# Mutating a minibinder against ribosomal protein bS20

The target is small ribosomal subunit protein bS20 from a Chloroflexota bacterium: MPSEKARRTSVKKAERNKATRSLAKSIVSRTRKAIASGDMEAANTANAEAASVLDKAVKKGSLHPNNAARRKSRLATQVSRLV

The starting design is a 94-residue minibinder: MPRRGRRRSFEELIAELERLKGLADLLNSELEETKREIRYFARRYRELRRRGDERAARRAAAAYRIFLNFERTIRRIFRKIAEKMGEIERELRS

In silico complex, binder last:
Amino acid sequence: MPSEKARRTSVKKAERNKATRSLAKSIVSRTRKAIASGDMEAANTANAEAASVLDKAVKKGSLHPNNAARRKSRLATQVSRLV
Amino acid sequence: MPRRGRRRSFEELIAELERLKGLADLLNSELEETKREIRYFARRYRELRRRGDERAARRAAAAYRIFLNFERTIRRIFRKIAEKMGEIERELRS
Repeated sequence: MPSEKARRTSVKKAERNKATRSLAKSIVSRTRKAIASGDMEAANTANAEAASVLDKAVKKGSLHPNNAARRKSRLATQVSRLV
Repeated sequence: MPRRGRRRSFEELIAELERLKGLADLLNSELEETKREIRYFARRYRELRRRGDERAARRAAAAYRIFLNFERTIRRIFRKIAEKMGEIERELRS
């Protein structure tokens, strides 16, 4: 069985990967929502942002958590007001 | 196969493969949802045309085209993931 230290390191990596997937899922979901709402300018912008975020996620192991959290919060507020 | 710079350990390669598999699973799920939206707006467009609601039909067609572009984006990213996973699998065999 792996050592306790090796297990704790694996848990930390899993947490970062979960955050990256959650951010990517949020961007993709927001793009679909904008498209469905009929706001085509917002949809095109979100699509371009999703492409950029996903490209970076493939190249790097994860996105910077602080920056991602602030961006996600502001976007969620904007979407909430539109609906 | 030697790489330029630091060689990655077995554990590093396995971790990267797992990360890429997680991203691939996410994209596969989002691709299926996007394909459902494409089918929906294609049907919606035809229905709205039959009803004579041309303004709504144009909006449905616009949504259809944007979802097609989104599908193309998802498929492009999926190919990049597959390429990187292939590189890792080859390195593991060397």

Two binder helices lie across a mostly helical site. The target offers nonpolar side chains at Val28, Ile35, Leu54 and Val58, alongside charged Arg32 and Asp55. All structures and changes in binding here come from computation, not experiment.

Each round mutates the incumbent, the best design so far.

## Round 1: p.Leu27Phe

Q: What does an aromatic ring do here in helix 1?

A: The variant is a poorer predicted binder and is dropped. Phe27 keeps target Leu54 and reaches target Ala24, but binder Leu23, Leu26 and Ile77 lose contacts, suggesting crowding.

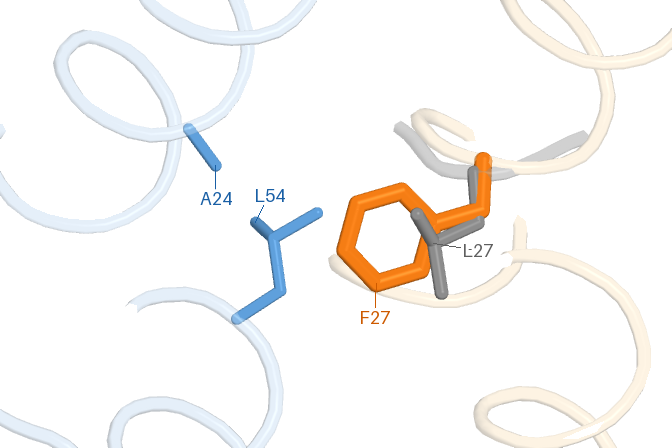
p.Leu27Phe beside target Ala24 and Leu54, with the old side chain gray, the new orange and target residues blue. Here and below, any dashes link polar atoms that lie close in one sampled model; a bond that most other predictions lack is treated as absent in the text.

## Round 2: p.Arg59Lys

Q: Does exchanging positive side chains in helix 2 matter?

A: The swap is predicted to be neutral, so the incumbent stays. Arg59 only grazes target Met40, and lysine makes no lasting contact.

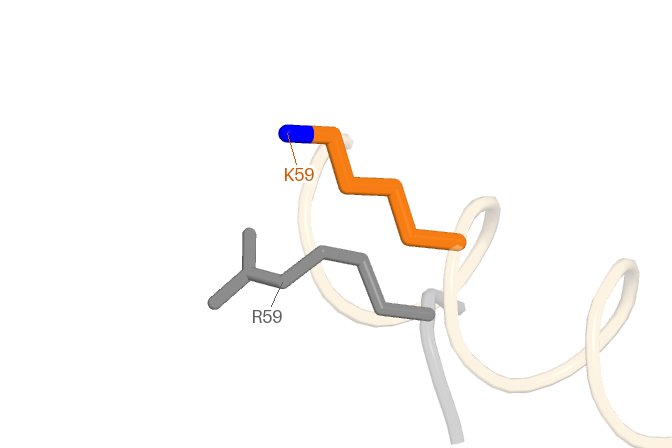
p.Arg59Lys, with no target residue close enough to draw.

## Round 3: p.Glu54Arg/p.Ile66Val

Q: How do a charge reversal and a trim affect helix 2?

A: They are predicted to be tolerated, without gain, and are not kept. Binder position 54 stays off the target. Val66 retains target Ile35 and Ala43 but loses Met40, apparently at little cost.

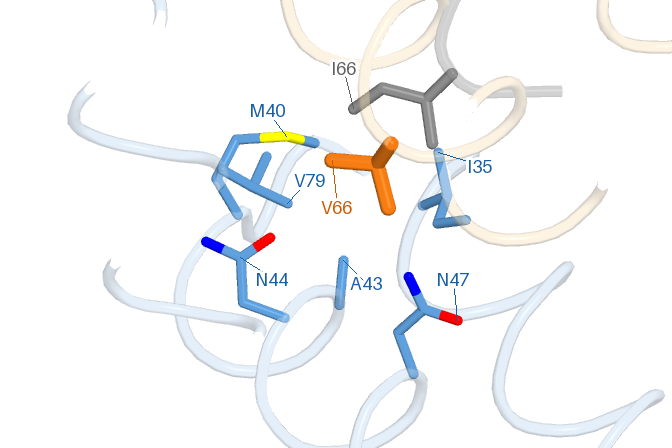
p.Ile66Val near target Ile35, Met40 and Ala43.

## Round 4: p.Phe67Tyr/p.Thr73Tyr

Q: What happens with two tyrosines in helix 2?

A: The pair is computed to be highly unfavorable and is discarded. Phe67 lay against target Arg32 and Ile35, and Thr73 against target Ala51; the variant has no reliable placement. A buried hydroxyl or excess bulk could be responsible.

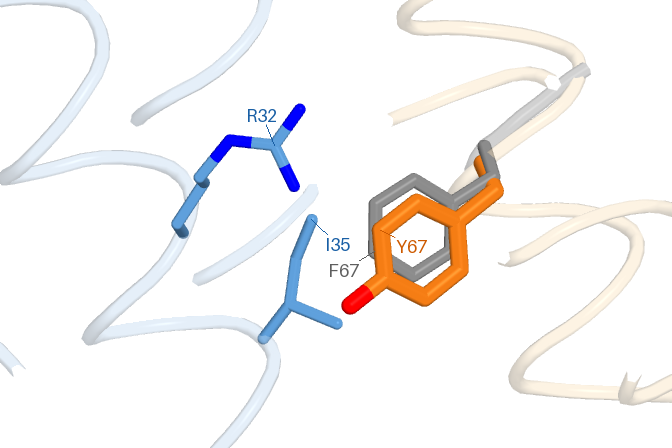
p.Phe67Tyr beside target Arg32 and Ile35.

## Round 5: p.Asn69Gln/p.Lys84Arg

Q: Do these conservative helix 2 swaps register?

A: Predicted binding is about level, and the incumbent remains. Gln69 brushes target Asn47 as asparagine did, while Arg84 gives up lysine's contact with target Val58.

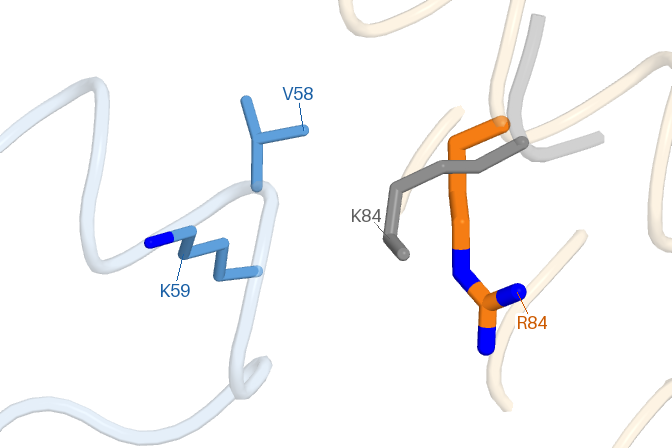
p.Lys84Arg near target Val58 and Lys59.

## Round 6: p.Glu37Trp/p.Arg76Asn

Q: What follows from removing a charge on each helix?

A: This variant is expected to be a weaker binder and is set aside. Trp37, like glutamate, only skims target Arg32. Asn76 loses the salt bridge to target Asp55, a plausible cause, though the binder also shifts.

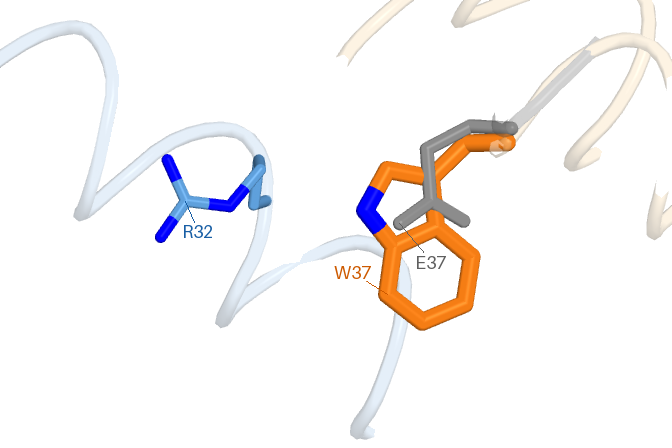
p.Glu37Trp near target Arg32, with the old binder overlaid on the new pose.

## Round 7: p.Leu27Met/p.Asn69Ile

Q: How do methionine in helix 1 and isoleucine in helix 2 fare?

A: They give a better predicted binder, the new incumbent. Met27 keeps target Leu54, Ile69 still grazes target Asn47, and binder Phe70 gains target Ile35. Flexible methionine may fit where a rigid ring did not, but neither mutation is tested alone.

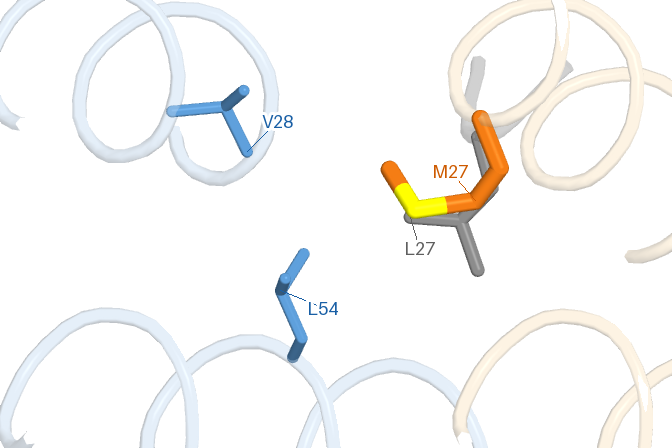
p.Leu27Met beside target Val28 and Leu54.

## Round 8: p.Leu23Glu/p.Met27Phe

Q: What do an acid and a ring do to helix 1?

A: They are predicted to be severely damaging and are dropped. Leu23 touched target Ala57 and Met27 target Leu54; now no dependable complex emerges. Burying a charge may compound the phenylalanine penalty of round 1.

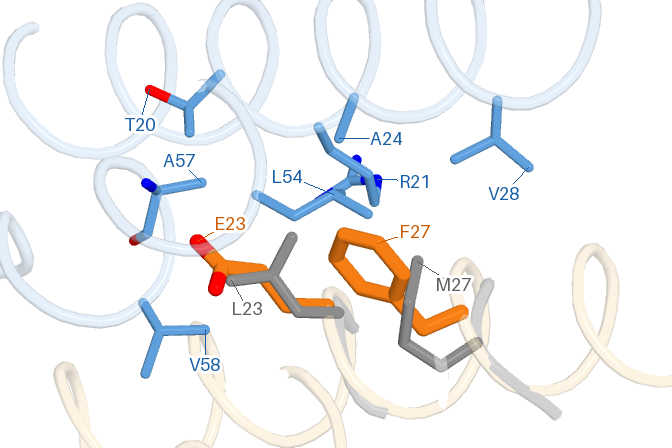
p.Leu23Glu/p.Met27Phe overlaid on the earlier pose, near target Ala24, Leu54 and Ala57.

## Round 9: p.Glu37Lys/p.Phe70Tyr

Q: What comes of a charge reversal plus an added hydroxyl?

A: A much weaker binder is expected, so the incumbent stands. Glu37 met target Arg32, and Phe70 covered target Val28, Thr31 and Ile35. The variant's placement is uncertain, perhaps through charge repulsion or hydroxyl burial.

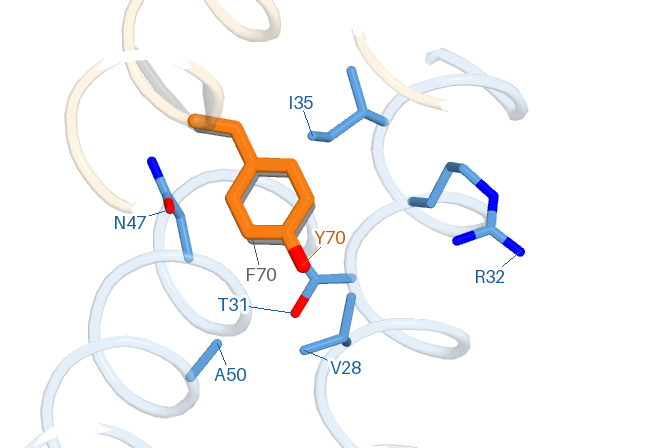
p.Phe70Tyr overlaid on the earlier pose, near target Val28, Thr31 and Ile35.

## Round 10: p.Arg36Lys/p.Phe67Glu

Q: How does a conservative swap combine with trading a ring for an acid?

A: The result is a far poorer predicted binder, which is discarded. It finds no convincing position on the target. Arg36 had no stable contact, so losing Phe67's packing against target Arg32, Ile35 and Ala36 is the likelier cause.

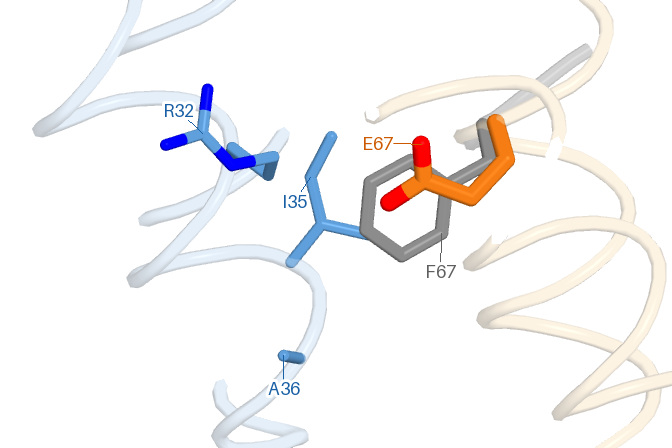
p.Phe67Glu overlaid on the earlier pose, near target Arg32, Ile35 and Ala36.

## Round 11: p.Phe67Trp

Q: What about a larger ring at that helix 2 position?

A: Tryptophan is predicted to be advantageous and joins the incumbent. It keeps target Arg32 and Ile35, though not Ala36. Binder Arg19 and Leu23 gain target Thr20, and binder Thr73 hydrogen-bonds to target Asn47, while binder Glu33 and Phe41 lose packing. The broader ring may seat the helices better.

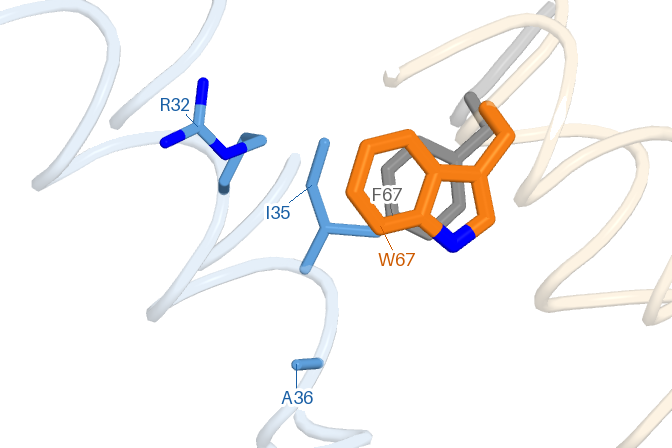
p.Phe67Trp beside target Arg32, Ile35 and Ala36.

## Round 12: p.Glu30Arg/p.Ile66Leu

Q: What if helix 1 reverses a charge while helix 2 swaps isomers?

A: The pair is computed to be strongly unfavorable and is rejected. Glu30 touched target Val28 and paired with target Arg32; Ile66 met target Ile35 and Met40. No clear binding mode remains, possibly because arginine would now face arginine.

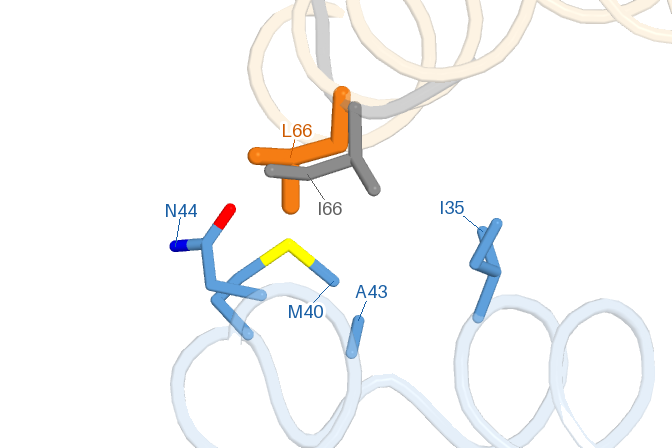
p.Ile66Leu overlaid on the earlier pose, near target Ile35 and Met40.

## Round 13: p.Leu23Asn/p.Glu30Lys

Q: How does helix 1 respond to an amide and a lysine?

A: It yields a far poorer predicted binder, also rejected. The complex cannot be modelled reliably. Asparagine may forfeit Leu23's packing against target Thr20 and Ala57, and Lys30 may repel target Arg32.

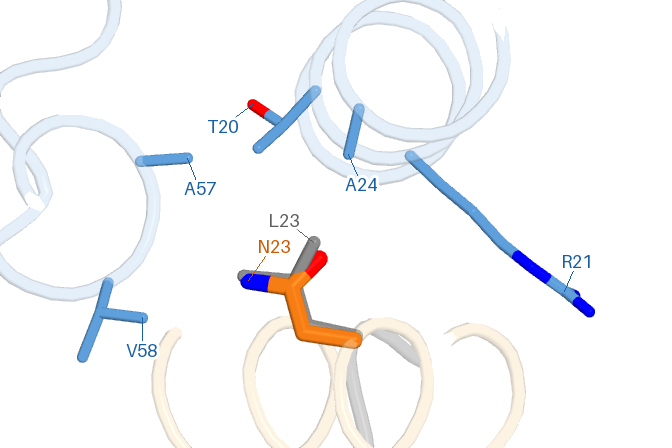
p.Leu23Asn overlaid on the earlier pose, near target Thr20 and Ala57.

## Round 14: p.Arg3Pro

Q: Does proline in the binder's opening loop matter?

A: It is predicted to be tolerated but is not adopted. Neither residue engages the target, and binder Lys84 loses target Lys59 with little apparent effect.

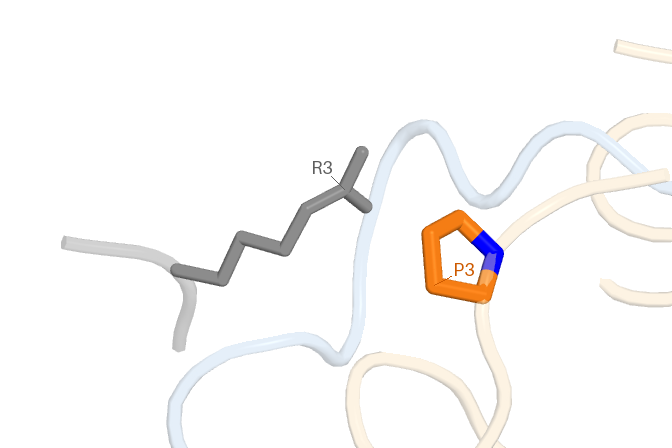
p.Arg3Pro, with the old binder overlaid on the new pose and no target residue nearby.

## Round 15: p.Leu26Phe/p.Ile66Gly

Q: What if helix 1 gains bulk while helix 2 sheds it?

A: This design is expected to be a stronger binder and becomes the incumbent. Phe26 keeps target Ala24 and Lys25 and adds Val28. Gly66 trades packing against target Ile35 and Met40 for a backbone hydrogen bond to target Asn47, which binder Thr73 releases. Binder Ala62, Ala63 and Ile69 gain contacts, suggesting a closer approach, but the credit cannot be divided.

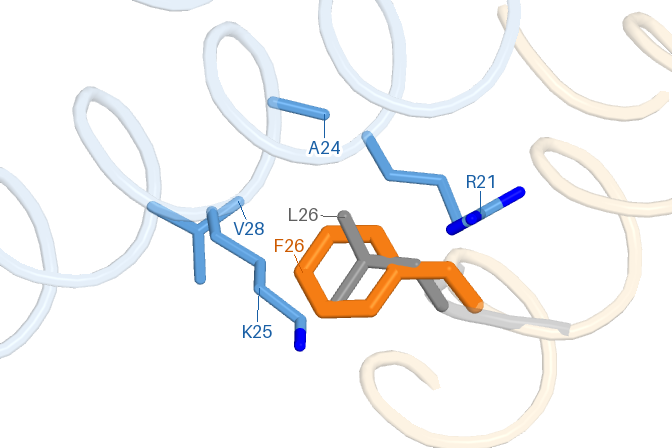
p.Leu26Phe beside target Ala24, Lys25 and Val28.

## Round 16: p.Ala15Asp/p.Phe70Thr

Q: What does a small polar residue on each helix do?

A: Together they are predicted to be very damaging, and neither is kept. Ala15 touched target Lys13, and Phe70 target Val28, Thr31 and Ile35. The variant has no trustworthy fit, plausibly because threonine cannot cover the ring's patch.

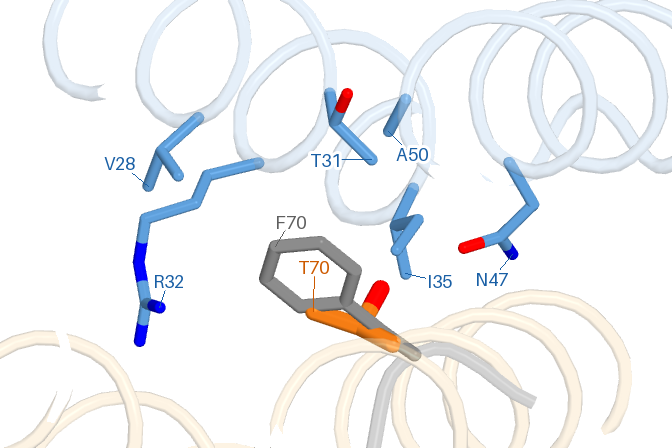
p.Phe70Thr overlaid on the earlier pose, near target Val28, Thr31 and Ile35.

## Round 17: p.Glu33Pro/p.Lys84Ser

Q: What happens when proline and serine replace charged helical residues?

A: The pair is computed to be roughly neutral, leaving the incumbent in place. Pro33 loses the salt bridge to target Arg32, and Ser84 scarcely reaches target Val58. Both interactions appear dispensable.

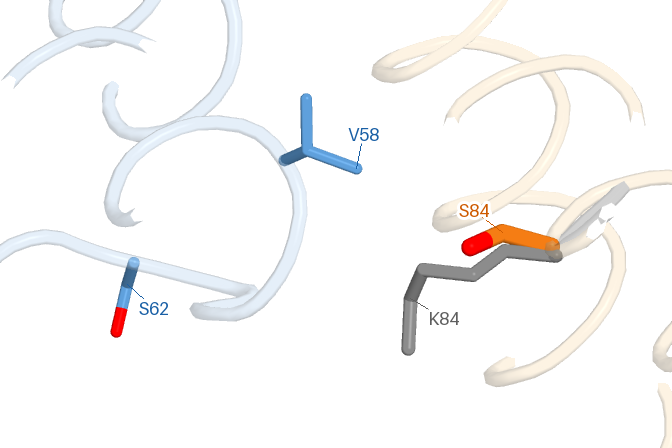
p.Lys84Ser near target Val58 and Ser62.

## Round 18: p.Arg76Ile/p.Ile81Phe

Q: How does a more hydrophobic helix 2 fare?

A: The design is expected to be a much weaker binder and is dropped. Ile76 loses the salt bridge to target Asp55. Phe81 keeps target Val58, but binder Leu23 and Lys84 lose it, perhaps through crowding. Binder Glu18's bridge to target Lys13 also goes.

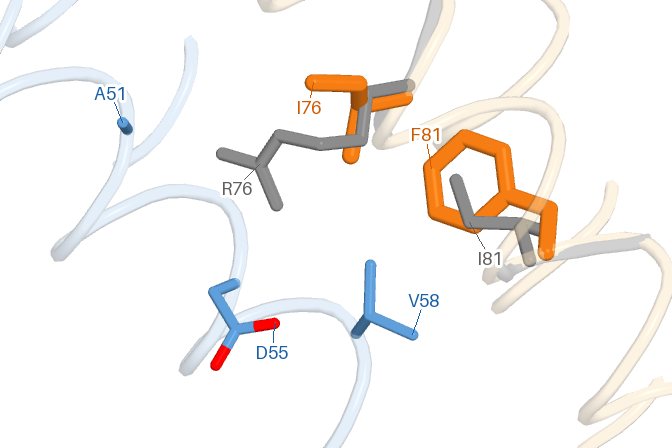
p.Arg76Ile/p.Ile81Phe near target Ala51, Asp55 and Val58.

## Round 19: p.Glu16Met/p.Glu33Phe

Q: What if two helix 1 acids turn nonpolar?

A: The change is predicted to be tolerated, and the incumbent holds. Position 16 goes from grazing target Val58 to contacting target Ser62 and Leu63. Phe33 rests against target Arg32 in place of a salt bridge. Binder Arg19 loses its hydrogen bonds to the target backbone, possibly offsetting the gains.

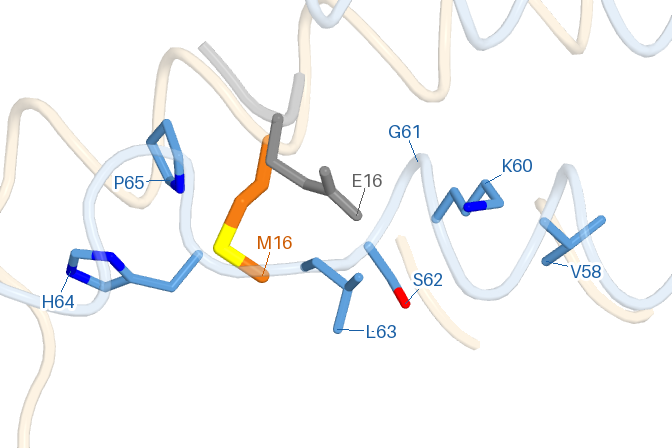
p.Glu16Met near target Val58, Ser62 and Leu63.

## What this target wants

The best design, from round 15, carries p.Leu26Phe/p.Leu27Met/p.Ile66Gly/p.Phe67Trp/p.Asn69Ile and is a far better predicted binder than the start, with a confidently modelled interface: MPRRGRRRSFEELIAELERLKGLADFMNSELEETKREIRYFARRYRELRRRGDERAARRAAAAYRGWLIFERTIRRIFRKIAEKMGEIERELRS

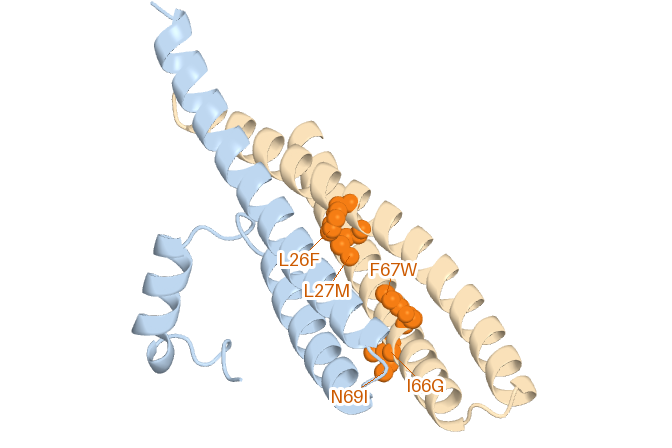
The final complex, with the target pale blue, the binder pale orange and changed side chains as orange spheres.

The predictions favor an aromatic core, with binder Trp67 against target Arg32 and Ile35, and binder Phe70 over target Val28, Thr31 and Ile35. Nonpolar Leu23, Phe26 and Met27 on the binder extend that surface, while its Gly66 and Ile69 meet target Asn47. Only tryptophan's benefit is isolated; the other gains come in pairs.

Around this core, they favor complementary charges, with binder Glu30 facing target Arg32 and binder Arg76 facing target Asp55. Binder Arg19 also hydrogen-bonds to the backbone of target Ala57 and Val58. Binder positions 3, 16, 33, 54, 59 and 84 accept the substitutions tried.

They disfavor phenylalanine at binder position 27. Paired mutations also suggest avoiding polar replacements at 23 and 70, glutamate at 67, positive charge at 30, loss of Arg76, and tyrosines at 67 and 73 together.